The target was acylphosphatase, with this sequence: MTKALRINVTGRVQGVGFRYTAQQKASRLRLTGWVRNERDGSVEIRAEGEPEQLAALLDWLEAGGPPCSRISRIDHFPVEPQGTFSRFSVEY

The starting binder was a nanobody, numbered sequentially along its chain: QVQLVESGGGLVQAGGSLRLSCVVSGSDLSIYNVGWYRQAPGKQRELVAAIPSDDRTHYVDSVKGRFTISKDNAKKTVYLQMNSLKPEDTADYFCNLWQWGRVGGDVWGQGTQVTVSS

Predicted complex (target, then binder):
């Protein structure tokens, strides 16, 4: 059953290739949605897909995420799937 | 088995206030992240505010400065104080309770209706 999460990541996460690396990881996990930079310096992710694949994305972030980033906090929020995404993209 | 019951909804004039309560039974509240969500007619449920287990609150932009989420672990209750209400805040309000990494294991309440008249 498809689920969806909003994920907020704080730390040294902008300007370090985070969004590109997260896009690649989420795509390999067959997740759809998006990743974007927020004005407060955080990175926001919306991810939709199977619960196991969403959990794998969270595990990857908890393990440090993109190699050039330094994550200090991860929050996730259950949300309803929109069902409108065909891929995982970078948004502005 | 964890259950959530929302209360405190009602009809209120624009500019008014309401306080919603979400009572949690079947577990300790302190180990969970809890959020308030709302669903306007014909729309999906959307996050409004959340209070993670470490109490670092989160709000969506549309309610920031007007709504306050809080909790009382002893009473197993999560609150949403809603001030300066607007007609666009009209919705069914739900609480949801989840733990880190437990995707699909979240629990919803039945909801409480808030109607804001102009």
């Amino acid at each position: 059953m498809t689920k969806a999460l909003r994920i907020n990541v704080t730390g040294r996460v902008q300007g370090v290739g985070f969004r590109y690396t997260a896009q690649q990881k989420a795509s390999r996990l067959r997740l759809t949605g998006w990743v974007r930079n927020e004005r407060d310096g955080s990175v926001e992710i919306r991810a939709e897909g199977e619960p196991e694949q969403l959990a794998a994305l969270l595990d990857w972030l908890e393990a440090g995420g993109p190699p050039c980033s330094r994550i200090s906090r991860i929050d996730h929020f259950p949300v309803e799937p929109q069902g409108t995404f065909s891929r995982f993209s970078v948004e502005y | 088995q964890v259950q959530l019951v929302e209360s405190g909804g009602g009809l209120v004039q624009a500019g008014g206030s309401l306080r919603l309560s979400c009572v949690v039974s079947g577990s300790d509240l302190s180990i969970y992240n809890v959020g308030w969500y709302r669903q306007a007619p014909g729309k999906q449920r959307e996050l409004v505010a959340a209070i993670p287990s470490d109490d670092r609150t989160h709000y969506v932009d549309s309610v920031k400065g007007r709504f306050t989420i809080s909790k009382d672990n002893a009473k197993k209750t999560v609150y949403l104080q809603m001030n300066s209400l607007k007609p666009e805040d009209t919705a069914d309000y739900f609480c949801n309770l989840w733990q880190w990494g437990r995707v699909g294991g979240d629990v919803w309440g039945q909801g409480t209706q808030v109607t804001v008249s102009s």

All structures and binding outcomes here are computed predictions, with no experimental measurements behind them.

## Variant 1: V103A

V103A appeared detrimental to predicted binding. In the binder's CDR3 loop, Val103 had rested against Pro51, Leu54 and Ala55 on a target helix. Alanine kept Leu54 and met the target's Lys3 and Leu5, but gave up Pro51 and Ala55. A lone methyl group probably covered this nonpolar patch too poorly, and a new backbone hydrogen bond from binder Gln99 to target His76 did not compensate. The starting design remained the incumbent, the best design so far.

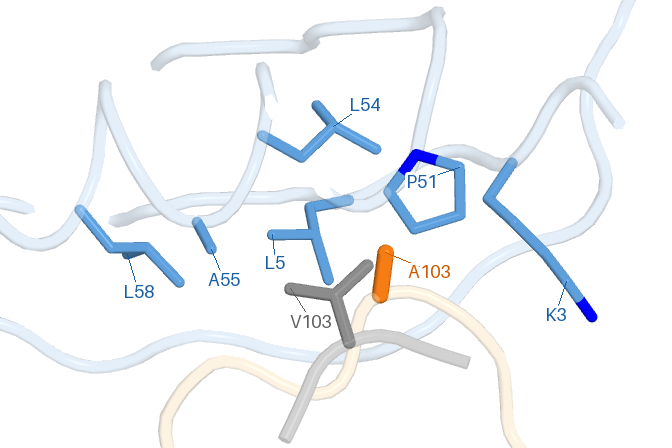
V103A with the old side chain in gray, the new one in orange, and target residues including Pro51, Leu54 and Ala55 in blue. Here and below, any dashes link polar atoms that lie close in one sampled model; a bond that most other predictions lack is treated as absent in the text.

## Variant 2: V34A

Given V34A, the binder was expected to bind the target about as well as before. Position 34, in CDR1, made no lasting contact with the target as either valine or alanine, so the smaller side chain presumably took nothing from the interface. The edit was not kept.

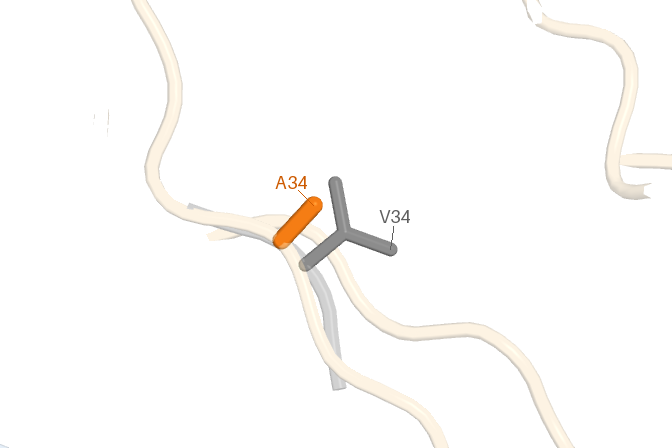
V34A, with no target residue near enough to be drawn.

## Variant 3: R56K

The modelled interaction between the target and the R56K variant was essentially unaffected. Arg56 in CDR2 lay against the target's Arg73, placing like charges close together. Lysine preserved both the contact and the positive charge, so any repulsion probably persisted. The incumbent kept its arginine.

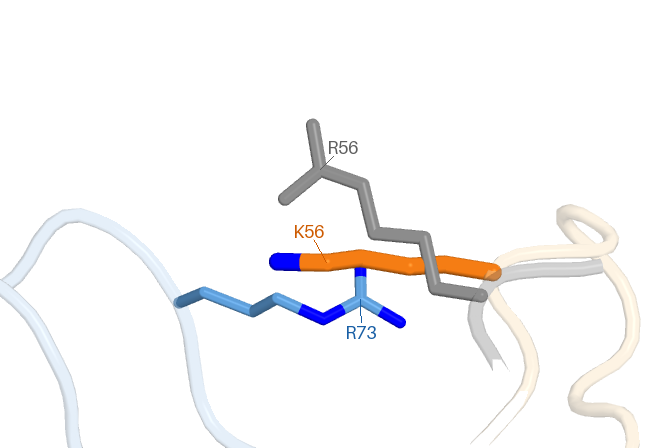
R56K beside target Arg73.

## Variant 4: W100L

In the W100L variant, predicted recognition of the target was poorer. Trp100 in CDR3 had spanned the target's Leu58, Glu62, Ile74 and His76, bridging a helix and a strand, and had hydrogen-bonded to Glu62. Leucine lost that bond and no longer reached Ile74. Hydrophobicity alone seemed insufficient at a site suited to a broad ring, and Trp100 stayed.

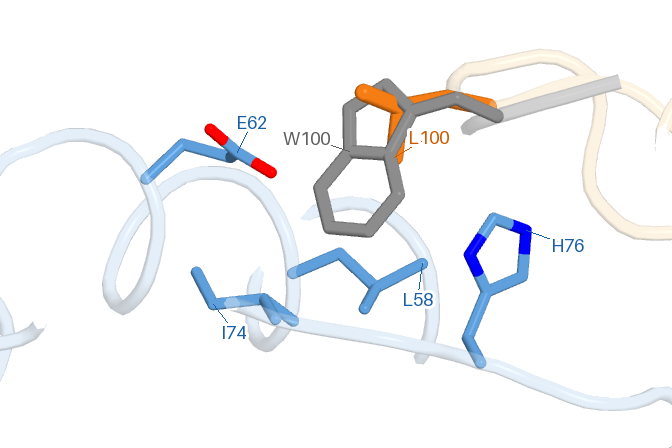
W100L among target Leu58, Glu62, Ile74 and His76.

## Variant 5: G105E

Introduced into the binder, G105E improved the predicted affinity. Neither glycine nor glutamate at this CDR3 position touched the target consistently, so the contacts did not explain the gain. Replacing a flexible glycine can restrict a loop's motion, but that was only a possibility here. The variant became the incumbent.

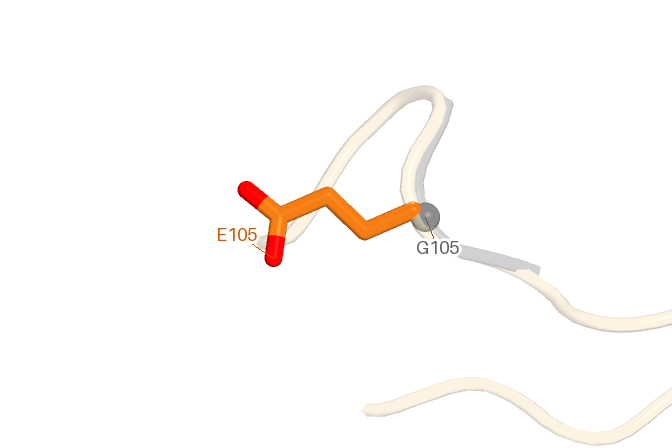
G105E, with no target residue within drawing distance.

## Variant 6: V103I

Relative to the incumbent, V103I seemed to leave modelled complex formation unaffected. Isoleucine retained valine's contacts with target Pro51, Leu54 and Ala55 and extended to Lys3 and Leu5. Elsewhere, binder His58 lost its hydrogen bond and packing with target Asp75. The wider reach brought no net benefit, and valine was retained.

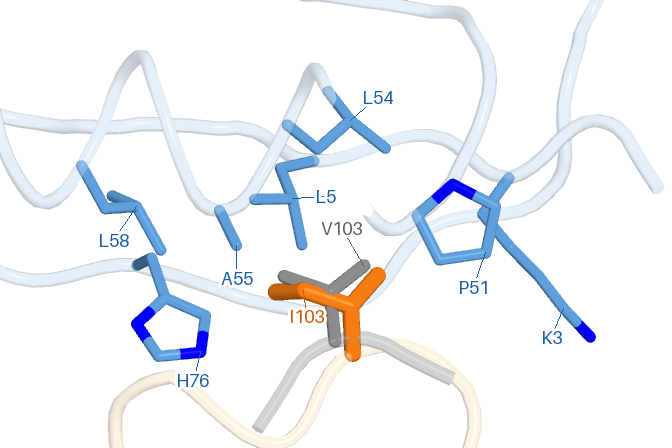
V103I with target residues including Lys3, Leu5, Pro51, Leu54 and Ala55.

## Variant 7: G104N

G104N appeared harmful to binding in the prediction. Gly104 in CDR3 had only grazed the target's Lys3, whereas asparagine settled against target Pro51, and binder Val103 gained contact with target Leu5. These additions did not account for the decline. Glycine may have allowed a loop shape that was harder to adopt with a side chain present. The edit was dropped.

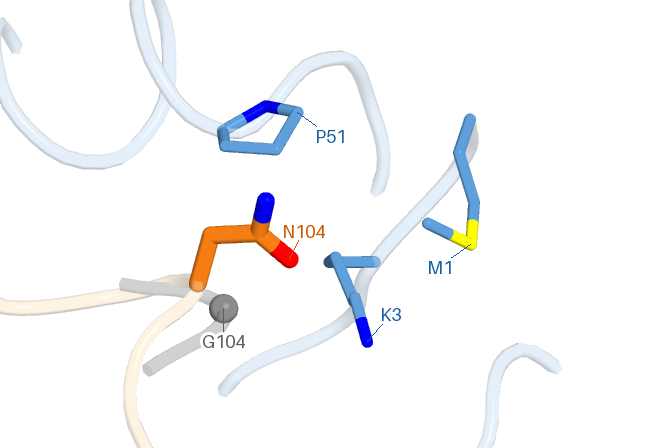
G104N near target Met1, Lys3 and Pro51.

## Variant 8: H58Y

With H58Y, the binder was predicted to bind much as the incumbent did. In the incumbent, His58 of CDR2 lay against target Asp75 and Phe77 and hydrogen-bonded to Asp75. Tyrosine kept only the Phe77 contact, which suggested that a ring beside Phe77 mattered more than the polar link. His58 stayed in place.

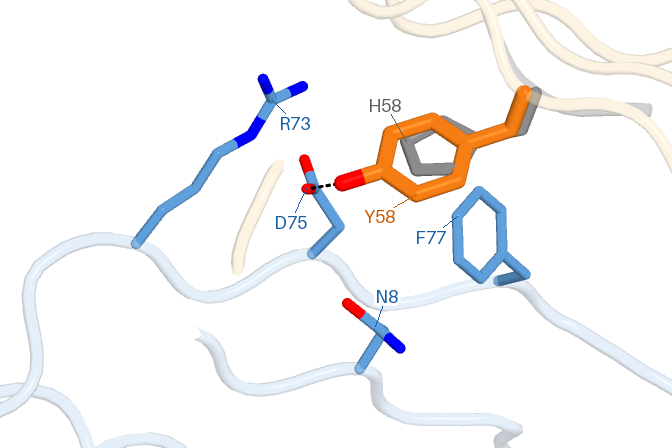
H58Y with target Asn8, Arg73, Asp75 and Phe77.

## Variant 9: N96S

The computed interaction with the target benefited from N96S. At the base of CDR3, asparagine and serine alike only brushed the target's Pro78, and the differences arose in CDR2. There, binder Pro52 gained packing against target Asp75 and Phe77, and binder Ser53 formed a hydrogen bond to target Arg73, while binder His58 let go of Asp75. The smaller side chain may have let the binder seat itself differently against the strand. The new incumbent carried G105E and N96S.

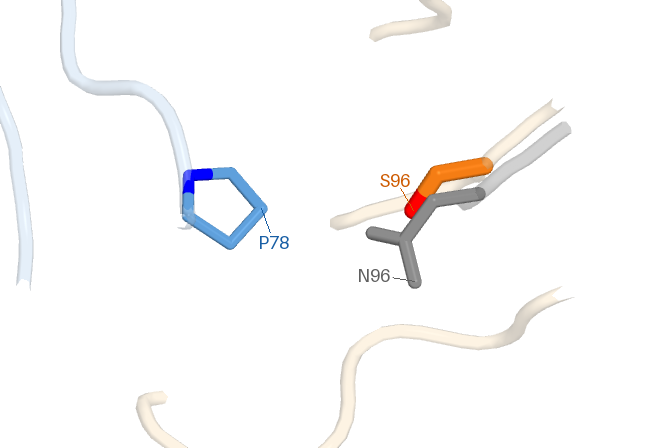
N96S near target Pro78.

## Variant 10: G101A

In the G101A variant, predicted recognition of the target was intact. Gly101 in CDR3 made only glancing contact with target Ala55, Leu58 and His76. Alanine did the same and also skimmed Asp59. There seemed to be room for a methyl group but little for it to grip, and the edit was not carried forward.

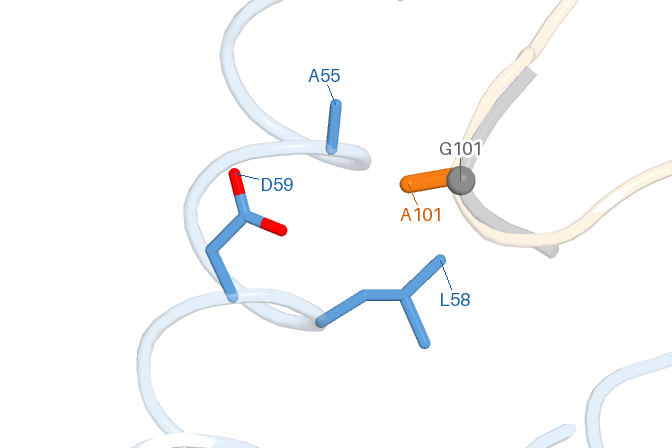
G101A beside target Ala55, Leu58 and Asp59.

## Variant 11: V103R

Placed in the binder, V103R severely compromised the predicted affinity. Arginine lost valine's hold on target Pro51, Leu54 and Ala55, found no stable partner, and the binder shifted on the target. Binder Gln44 lost its hydrogen bond to the backbone of target Pro81, and binder Pro52 left target Asp75 and Phe77.

The new pose offered a salt bridge from binder Asp54 to target Arg73 and brought binder Trp100 onto target Lys3 and Leu5, but these did not make up the loss. A long, charged side chain was probably a poor match for the nonpolar helix patch. The incumbent stood.

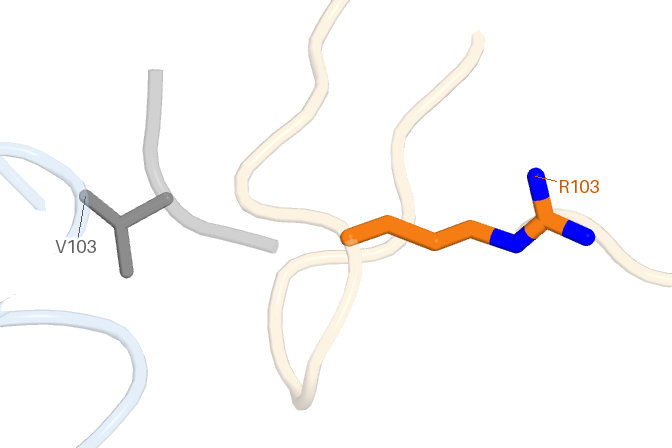
V103R, with the old binder laid onto the new pose and no target residue close enough to be drawn.

## Variant 12: S96M

Compared with the incumbent, S96M was predicted to disfavor complex formation strongly. Methionine pressed against target Pro78, which serine had hardly reached. However, the contacts that had arrived with serine disappeared: binder Pro52 left target Asp75 and Phe77, and binder Ser53 lost its bond to target Arg73, although binder Asp54 gained a salt bridge to that arginine.

Across serine, asparagine and methionine, the predictions worsened as the side chain grew, suggesting that bulk here disturbed the fit elsewhere. Ser96 was kept.

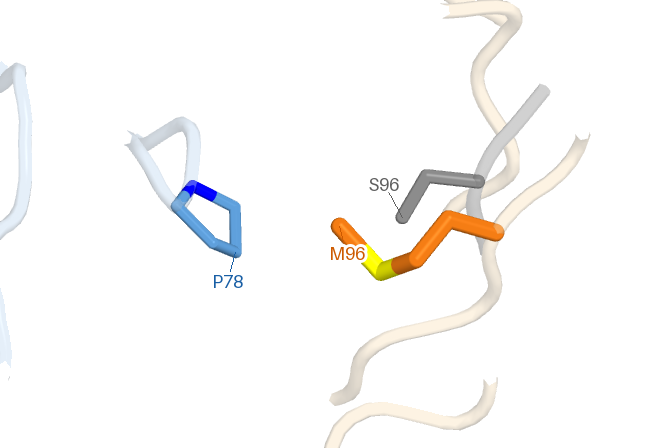
S96M beside target Pro78.

## Variant 13: P52I

P52I appeared beneficial to predicted binding. Pro52 in CDR2 had touched target Asp75 and Phe77, while isoleucine touched only Asp75. Around it, binder His58 regained its hydrogen bond and packing with Asp75, binder Trp100 also reached that residue, and binder Ser53 lost its bond to target Arg73. Removing proline's backbone constraint may have let the binder close more snugly around Asp75. P52I joined G105E and N96S in the incumbent.

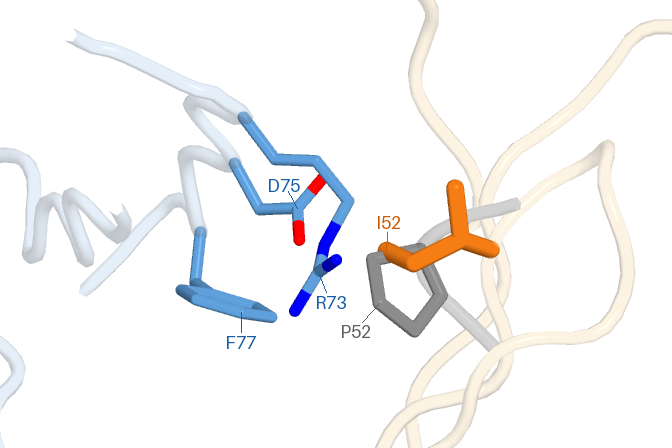
P52I with target Arg73, Asp75 and Phe77.

## Variant 14: D106L

Given D106L, the binder was expected to bind the target worse. This CDR3 position lay against target Pro78 as either aspartate or leucine. Binder Ile52 gained contact with target Phe77, and binder Glu105 formed a salt bridge with target Lys3. Against that, framework Tyr37 lost its packing on Pro78, framework Arg45 lost its backbone hydrogen bond to target Glu80, and binder His58 lost its bond to target Asp75. Aspartate may have helped to position the nearby framework, and it was retained.

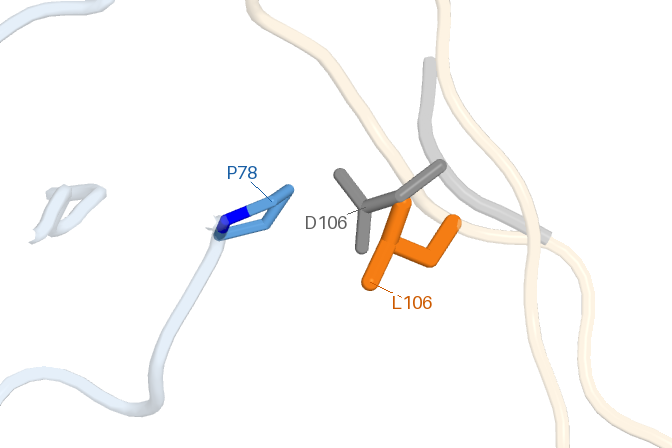
D106L next to target Pro78.

## Variant 15: D106Q

The modelled interaction between the target and the D106Q variant suffered. Glutamine also preserved the contact with target Pro78, and binder Ile52 again reached target Phe77. Binder His58 and Trp100 stopped packing against target Asp75, and the backbone bond from binder Arg45 to target Glu80 was lost once more. Since both a polar and a nonpolar replacement fell short, aspartate's charge or compact shape probably mattered. The incumbent was unchanged.

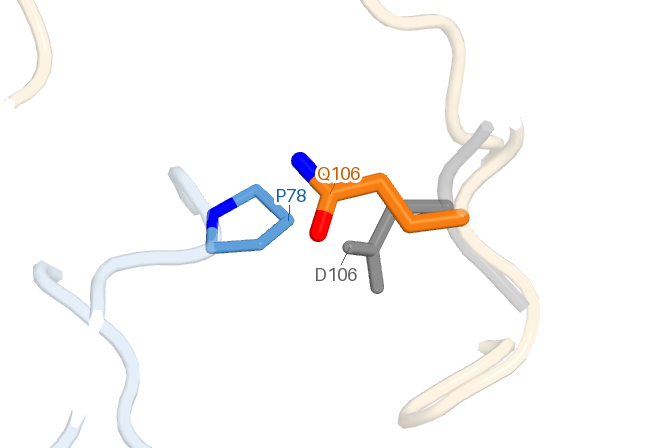
D106Q next to target Pro78.

## Variant 16: W100F

In the W100F variant, computed recognition of the target was about the same. The incumbent's Trp100 touched target Leu58, Glu62, Ile74, Asp75 and His76, by now without a hydrogen bond to Glu62. Phenylalanine gave up the acidic residues but held Leu58, Ile74 and His76. Leucine, in an earlier background, had missed Ile74, so an aromatic ring reaching across this patch seemed to be the useful feature. The incumbent kept tryptophan.

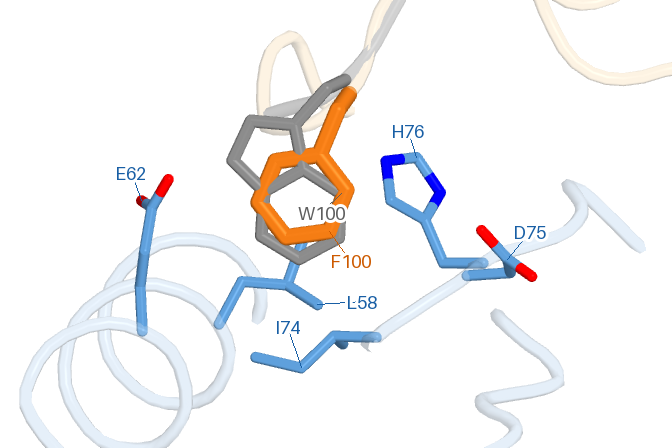
W100F among target Leu58, Glu62, Ile74, Asp75 and His76.

## Variant 17: W98K

Introduced into the binder, W98K gave a far poorer predicted affinity. Trp98 in CDR3 had stretched along target His76, Phe77 and Pro78 and hydrogen-bonded to the backbone of His76. With lysine, the binder could not be placed reliably on the target, so no new contacts could be read. A flexible, charged chain presumably could not replace the flat indole at the center of the interface. The edit was discarded.

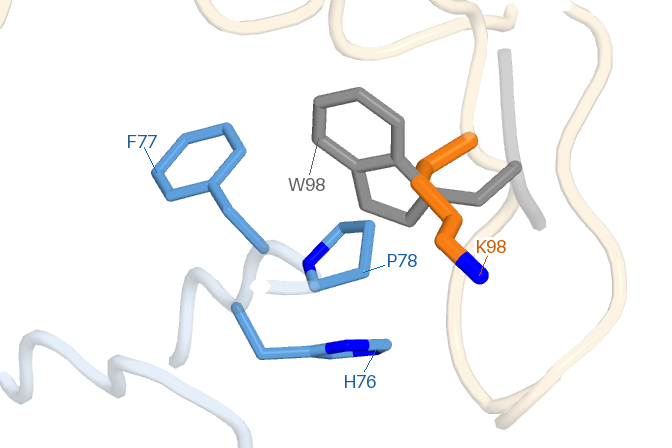
W98K with target His76, Phe77 and Pro78.

## Variant 18: V103I

Relative to an incumbent that now included N96S and P52I, V103I again left predicted complex formation about unchanged. Isoleucine added target Lys3 and Leu5 to valine's Pro51, Leu54 and Ala55, this time with no losses elsewhere. Valine apparently already supplied the packing that this patch rewarded, and it stayed.

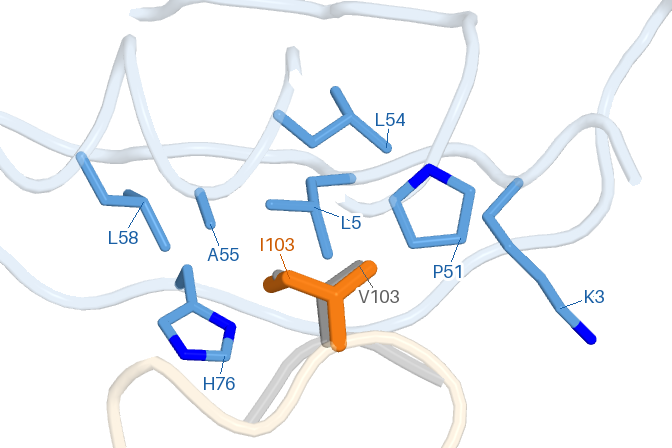
V103I amid target residues including Lys3, Leu5, Pro51, Leu54 and Ala55.

## What the predictions favored

The best design carried P52I, N96S and G105E. It was predicted to bind far better than the starting nanobody, and its interface was modelled with confidence.

Its sequence was: QVQLVESGGGLVQAGGSLRLSCVVSGSDLSIYNVGWYRQAPGKQRELVAAIISDDRTHYVDSVKGRFTISKDNAKKTVYLQMNSLKPEDTADYFCSLWQWGRVGEDVWGQGTQVTVSS

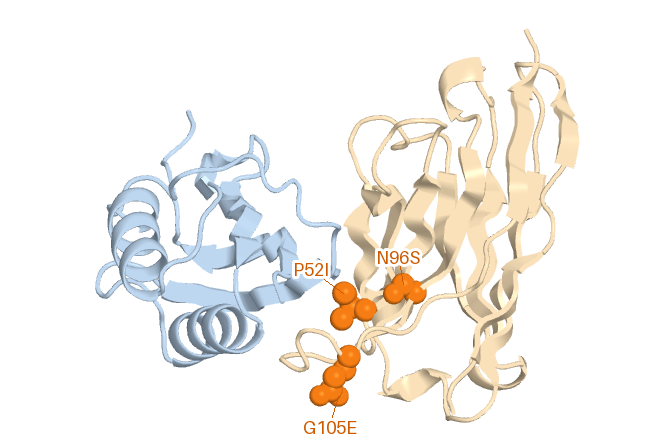
The whole final complex, with the target in pale blue, the binder in pale orange, and the side chains changed by P52I, N96S and G105E as orange spheres.

The predictions favored a binder that covered the target strand from Arg73 to Pro78 and the neighboring helix. In CDR3, that meant tryptophan at 98 along target His76 to Pro78, an aromatic ring at 100 reaching target Leu58 and Ile74, and valine or isoleucine at 103 against target Pro51, Leu54 and Ala55.

In CDR2, they preferred isoleucine to proline at 52, beside target Asp75, and accepted histidine or tyrosine at 58, against target Phe77. The binder's framework also contributed, with Leu47 on target Phe77, Tyr37 on Pro78, and Gln44 and Arg45 along the loop at Glu80 and Pro81, although no edit tested those framework residues.

Binder positions with little direct contact mattered too. The predictions favored a small serine at 96, glycine at 104, glutamate at 105 and aspartate at 106. They disfavored lysine at 98, arginine at 103 and bulk at 96 most strongly, and also penalized leucine at 100, alanine at 103, asparagine at 104 and the neutral replacements tried at 106. Added contact at an edited residue was a poor guide unless read together with what happened across the rest of the interface.